Student: How does a binder get a specific grip on helices made mostly of greasy side chains, with few polar groups to guide it? That is the problem posed by this potassium channel domain-containing protein from Bacteroidota.

The target sequence is: MALSVSLLTLLHGAQCTIWAATFYFNPNIDNLYSFEEAIYFSLITFTTVGYGDVVIDSEWKILAGLEAINGIMMVGWSTALMFSYLQIILKKNIAQ

The starting 73-residue minibinder is: QKKKSKGTGEGGELEEIFSIYFYPFYLQSFLQKIVIVLIAIELIAELIEDGKKNGTDPSEEIEEVLEVTEALL

Tutor: Nonpolar surfaces must match in shape, and buried polar groups generally need partners. Every verdict on binding here, like every structure, is computed rather than measured. Each trial mutates the parent, the best binder so far.

Student: What does Ile17Phe do?

Tutor: It is expected to reduce affinity, so the parent stays. Ile17, in the binder's first helix, nestles against target Glu59, Trp60, Ile62 and Leu63. The mutant cannot be placed reliably, so crowding by the ring is only a guess.

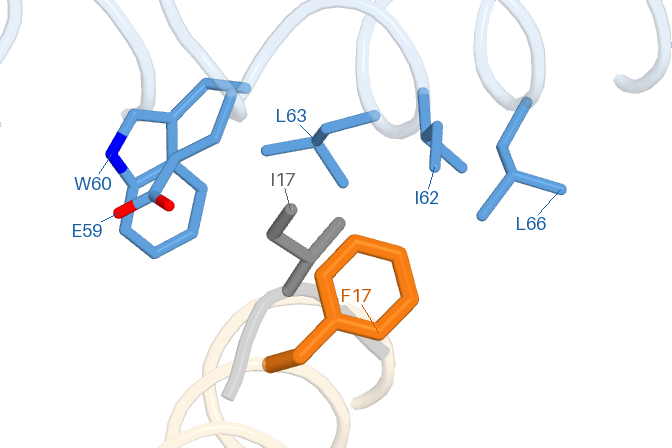
Ile17Phe beside target Glu59, Trp60, Ile62 and Leu63, with the old side chain gray, the new one orange and target residues blue. These views use one predicted model apiece and draw its polar contacts as dashes; only those that persist from model to model count as bonds in the text.

Student: And Ile36Phe, further along that helix?

Tutor: This is a better predicted binder and becomes the parent. The ring keeps isoleucine's contacts with target Trp77 and Leu81 and adds Leu8 and Ser78, probably filling spare room between helices. Binder Tyr21 also gains a hydrogen bond to target Asn70.

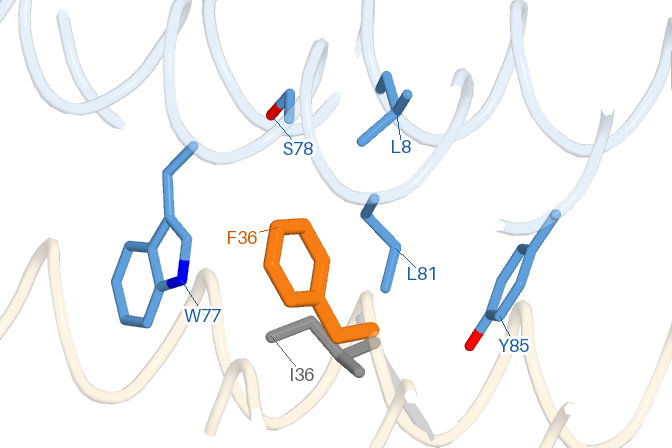
Ile36Phe among target Leu8, Trp77, Ser78 and Leu81.

Student: How does Ile20Arg fare?

Tutor: It is expected to be a weaker binder and is dropped. Either side chain lies against target Trp60, but binder Tyr21 loses its bond to target Asn70. That loss, or charge beside a greasy patch, may matter in this parent.

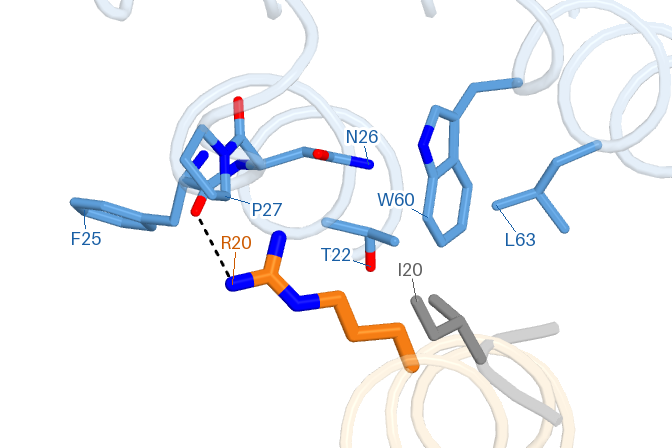
Ile20Arg near target Thr22, Trp60 and Leu63.

Student: What about Pro24Leu?

Tutor: The mutation is expected to enhance affinity and is kept. Leucine meets the same target residues, Trp19 and Thr22, but removing proline probably regularizes the first helix. Binder Ile17, Ile20 and Phe25 gain contacts with target Ile62, Leu63 and Met73, respectively. The bond from binder Tyr21 disappears here too, so it seems dispensable.

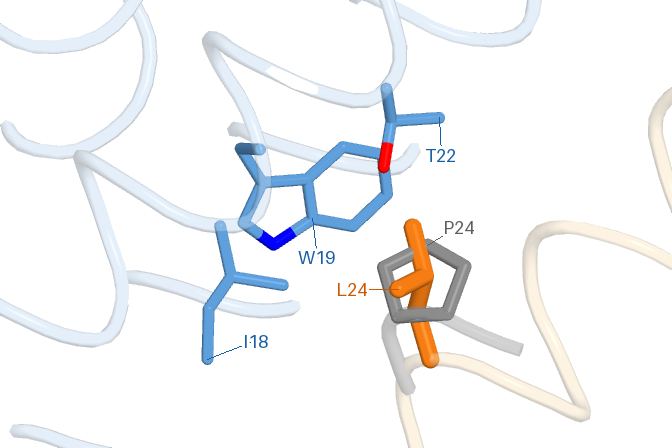
Pro24Leu beside target Ile18, Trp19 and Thr22.

Student: Does Ser29Ala matter?

Tutor: Predicted affinity holds steady, so serine stays. Both residues touch target Trp77, suggesting that the hydroxyl adds little.

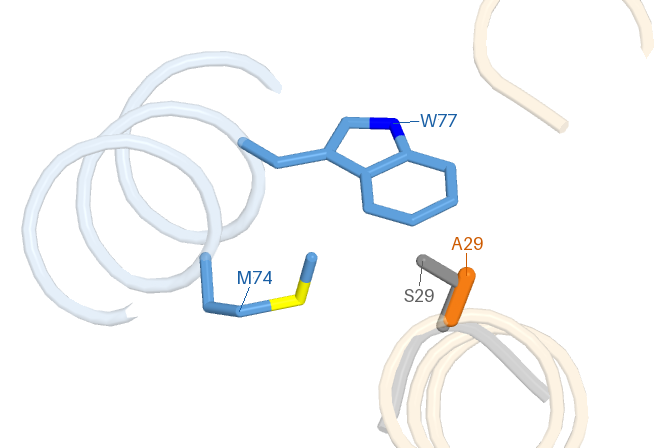
Ser29Ala near target Met74 and Trp77.

Student: What comes of Lys2His + Glu10Asn + Gln32Lys?

Tutor: The result is expected to be a stronger binder, and all three mutations carry forward. Binder position 2, in a loop, has no lasting target contact either way. Asn10 removes a negative charge near target Glu59, plausibly easing repulsion. Binder Lys32 still rests against target Leu11, Met74 and Trp77, but loses glutamine's hydrogen bonds to Gln15, Ser78 and the Met74 backbone. No single mutation can take the credit.

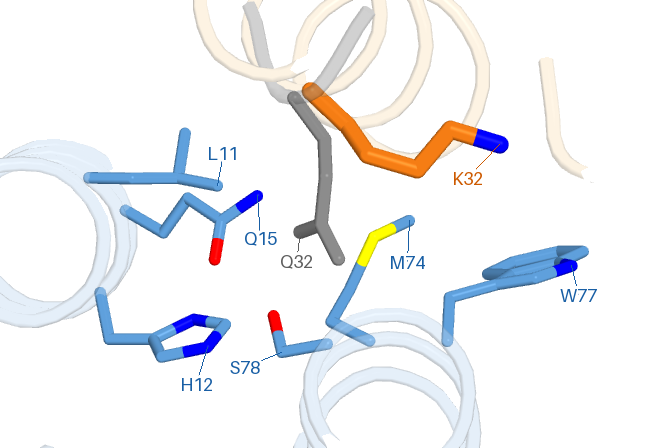
Gln32Lys among target Leu11, Gln15, Met74, Trp77 and Ser78.

Student: And Leu14Tyr + Lys32Ile + Glu61Gln?

Tutor: That is a far poorer predicted binder, and the parent stands. Binder position 14 trades a faint contact with target Ile62 for packing against Glu59. Binder Ile32 keeps lysine's neighbours. In the second helix, Gln61 retains contact with target Ile88 and Lys92 and adds hydrogen bonds to both. These contacts do not explain the drop, and no mutation is isolated.

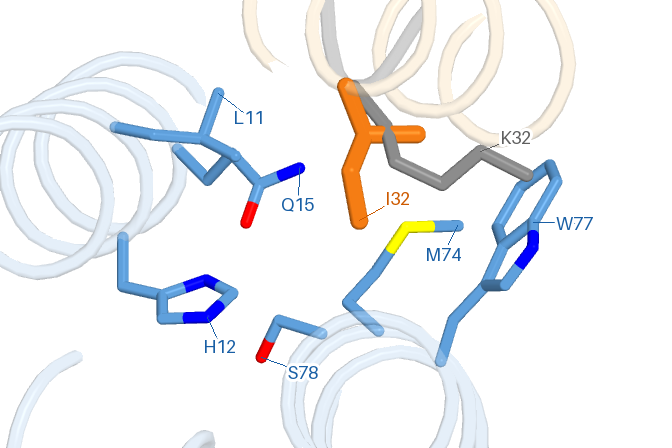
Lys32Ile among target Leu11, Met74 and Trp77.

Student: What does Ile20Arg do in the present parent?

Tutor: Expected affinity is about the same, and isoleucine remains. Arginine keeps target Trp60 and exchanges Leu63 for Thr22. Its cost apparently depends on context: this parent already lacks the bond from binder Tyr21.

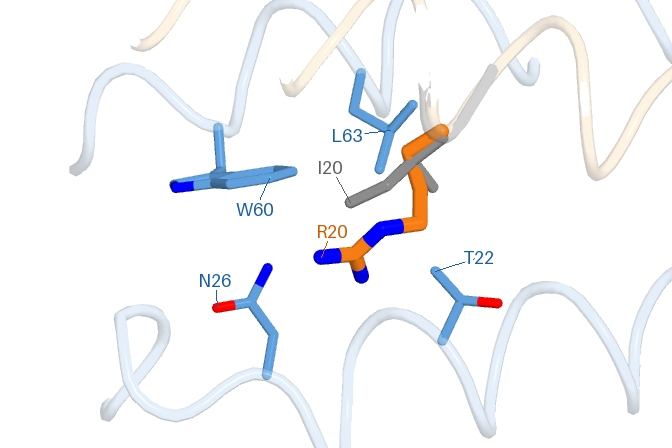
Ile20Arg beside target Thr22, Trp60 and Leu63.

Student: What about reversing a charge with Glu70Lys?

Tutor: It is neither a better nor a poorer predicted binder, and is not kept. Neither residue at this second-helix position engages the target steadily.

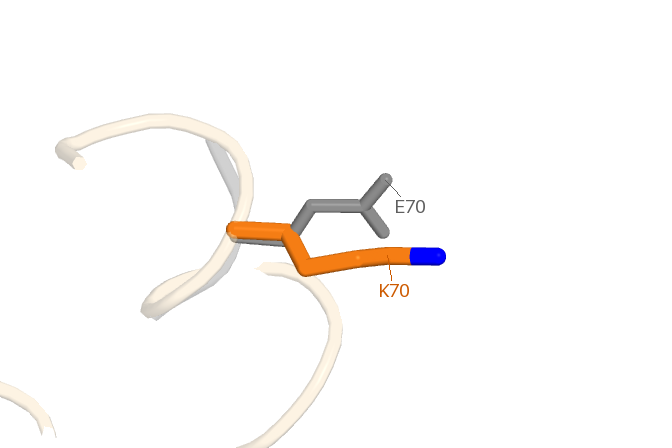
Glu70Lys, with no target residue close enough to draw.

Student: And Lys3His?

Tutor: No change in affinity is expected, so lysine stays. This loop position finds no regular partner on the target with either side chain.

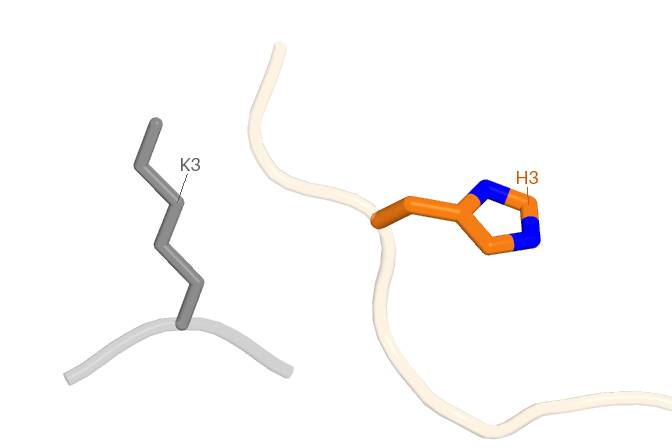
Lys3His, with the old binder laid onto the new pose and no target residue nearby.

Student: What happens with Glu42Ala?

Tutor: Predicted affinity is similar, and the parent is unchanged. Binder Glu42 touches target Leu3 and hydrogen-bonds to Ser4, whereas alanine only grazes Leu3. Perhaps that bond barely repays the cost of taking glutamate away from water.

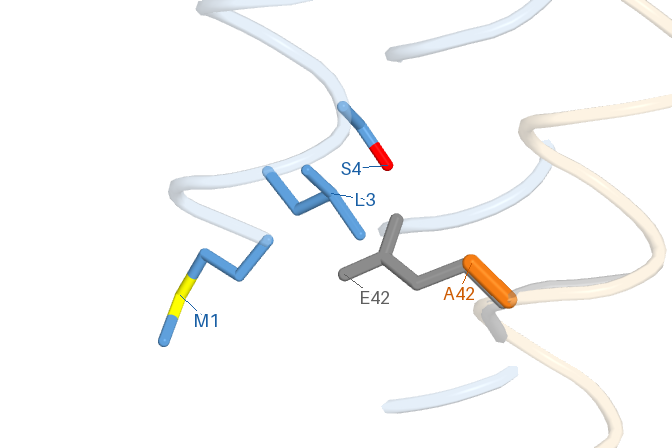
Glu42Ala near target Met1, Leu3 and Ser4.

Student: How about Phe25Leu?

Tutor: It is a comparable predicted binder and is set aside. Phenylalanine lies against target Met73 and Met74, while leucine merely brushes Asn70 and Met73. A new hydrogen bond from binder Gln28 to target Gln15 may compensate.

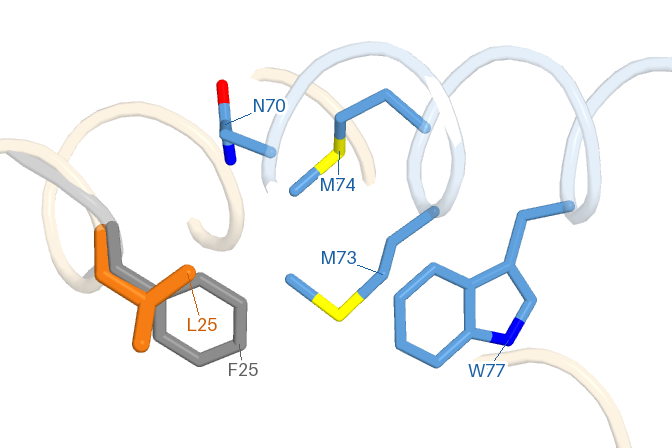
Phe25Leu beside target Asn70, Met73 and Met74.

Student: What does Val35Tyr bring?

Tutor: Affinity is expected to stay level, so valine remains. Tyrosine keeps target Leu7 and Leu11 and reaches Leu10, but a wider footprint need not mean a tighter fit.

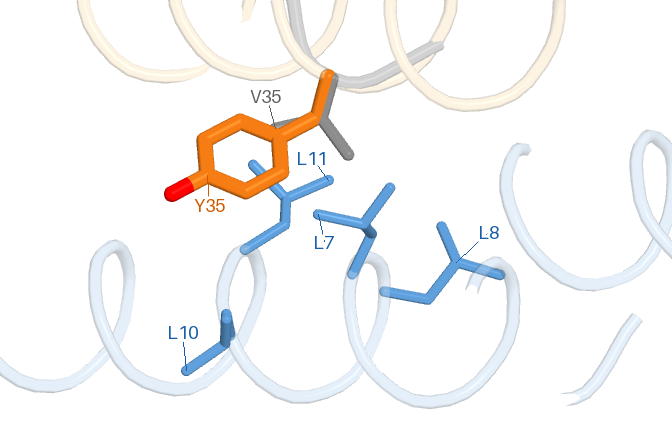
Val35Tyr beside target Leu7, Leu10 and Leu11.

Student: And Val68Ala, in the second helix?

Tutor: It matches the parent in predicted affinity and is not adopted. Valine's packing against target Ser84 and Tyr85 mostly fades, possibly offset by a new salt bridge from binder Glu60 to target Lys91.

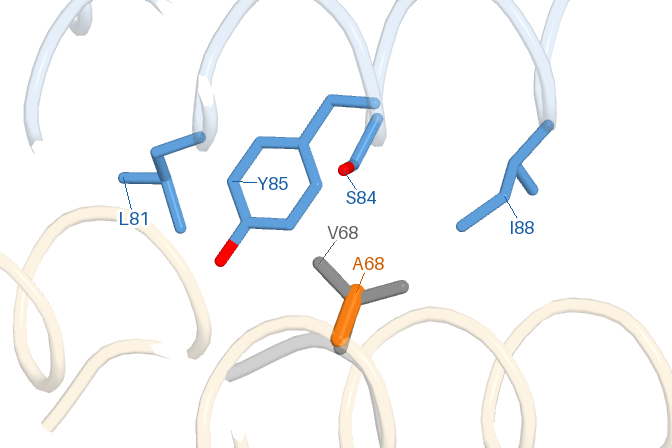
Val68Ala near target Ser84 and Tyr85.

Student: What about Asn10Trp + Ile39Val + Glu60Lys?

Tutor: Together they are expected to leave affinity much as it is, and none is kept. Binder Trp10 settles against target Glu59 and Ile62, where asparagine only skims Glu59. Binder Val39 retains isoleucine's partners, including target Leu7, Leu8 and Tyr85, and position 60 loses a marginal contact with target Lys91. Opposing effects could be hidden here.

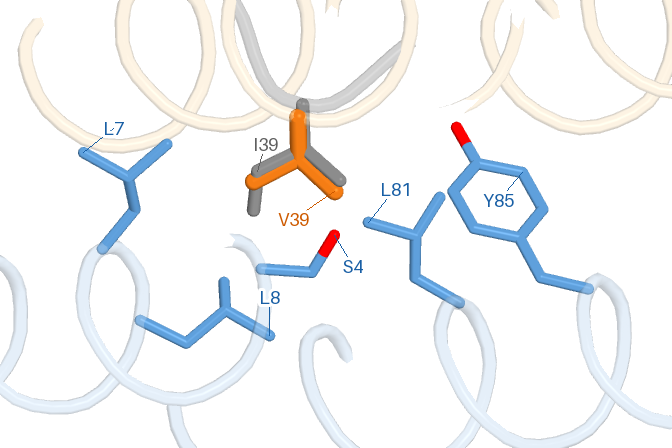
Ile39Val among target Ser4, Leu7, Leu8, Leu81 and Tyr85.

Student: How does Glu42Met compare?

Tutor: It is an equivalent predicted binder, so glutamate stays. Methionine keeps target Leu3 and trades the Ser4 hydrogen bond for contact with Leu7. As with alanine, that bond appears optional.

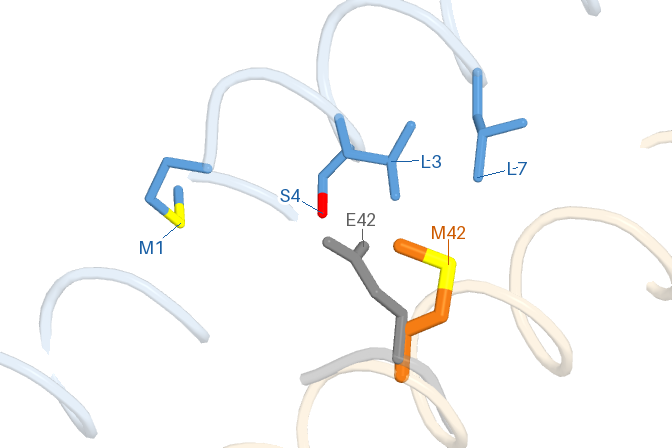
Glu42Met near target Leu3, Ser4 and Leu7.

Student: What of Gly7Asp?

Tutor: Expected affinity hardly moves, and the parent stands. The loop glycine scarcely reaches target Glu59, and aspartate makes no persistent contact.

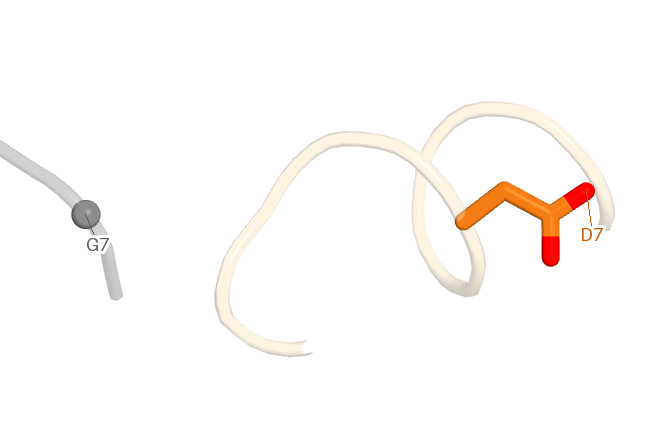
Gly7Asp, with the old binder laid onto the new pose and no target residue nearby.

Student: And Glu13Asn?

Tutor: It is expected to be about as strong a binder as the parent, and is not kept. Asparagine replaces a like-charge approach to target Glu59 with a hydrogen bond. That looks favorable, so the contacts leave the tie unexplained.

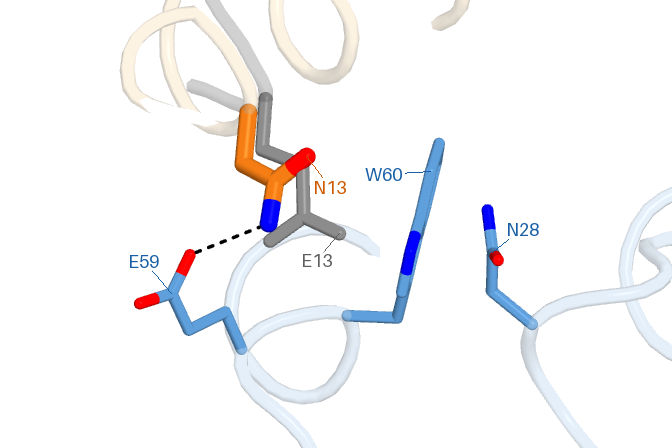
Glu13Asn near target Asn28, Glu59 and Trp60.

Student: Which design is best overall?

Tutor: Lys2His + Glu10Asn + Pro24Leu + Gln32Lys + Ile36Phe, which is expected to be a far stronger binder than the start.

Its sequence is: QHKKSKGTGNGGELEEIFSIYFYLFYLQSFLKKIVFVLIAIELIAELIEDGKKNGTDPSEEIEEVLEVTEALL

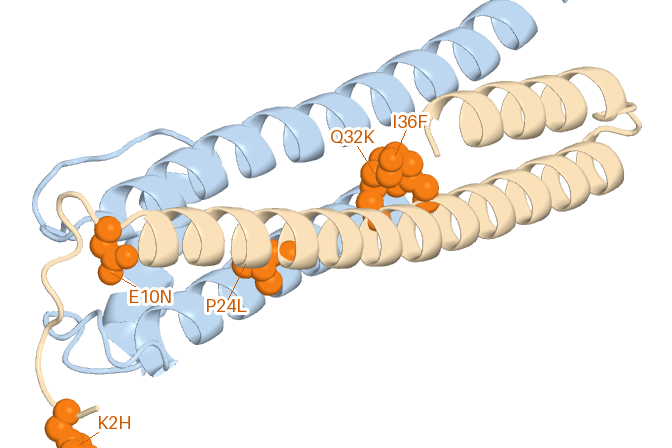
The final complex, with the target pale blue, the binder pale orange and side chains that differ from the start as orange spheres.

Student: So what does this target want from a binder?

Tutor: The predictions favor a long, mostly nonpolar helical face. Binder Ile17, Ile20 and Tyr21 cover the patch around target Trp60, Leu63 and Leu66, while binder Val35 and Ile39 meet target Leu7 and its neighbours. The clearest preferences are an aromatic ring at binder position 36, between target Leu8 and Trp77, and leucine over proline at 24.

In the second helix, binder Val65 and Leu72 extend the nonpolar face, with polar links from Thr69 to target Tyr85 and from binder Glu64 to target Lys91, though none of these is tested. The binder's neutral Asn10 and long, charged Lys32 are favored only as a set with His2.

The predictions argue against phenylalanine at 17 and the combination Leu14Tyr + Lys32Ile + Glu61Gln, and arginine at 20 is neutral at best. Binder positions 25, 35, 42 and 68 tolerate the substitutions tried, and an extra contact or hydrogen bond does not by itself promise higher predicted affinity.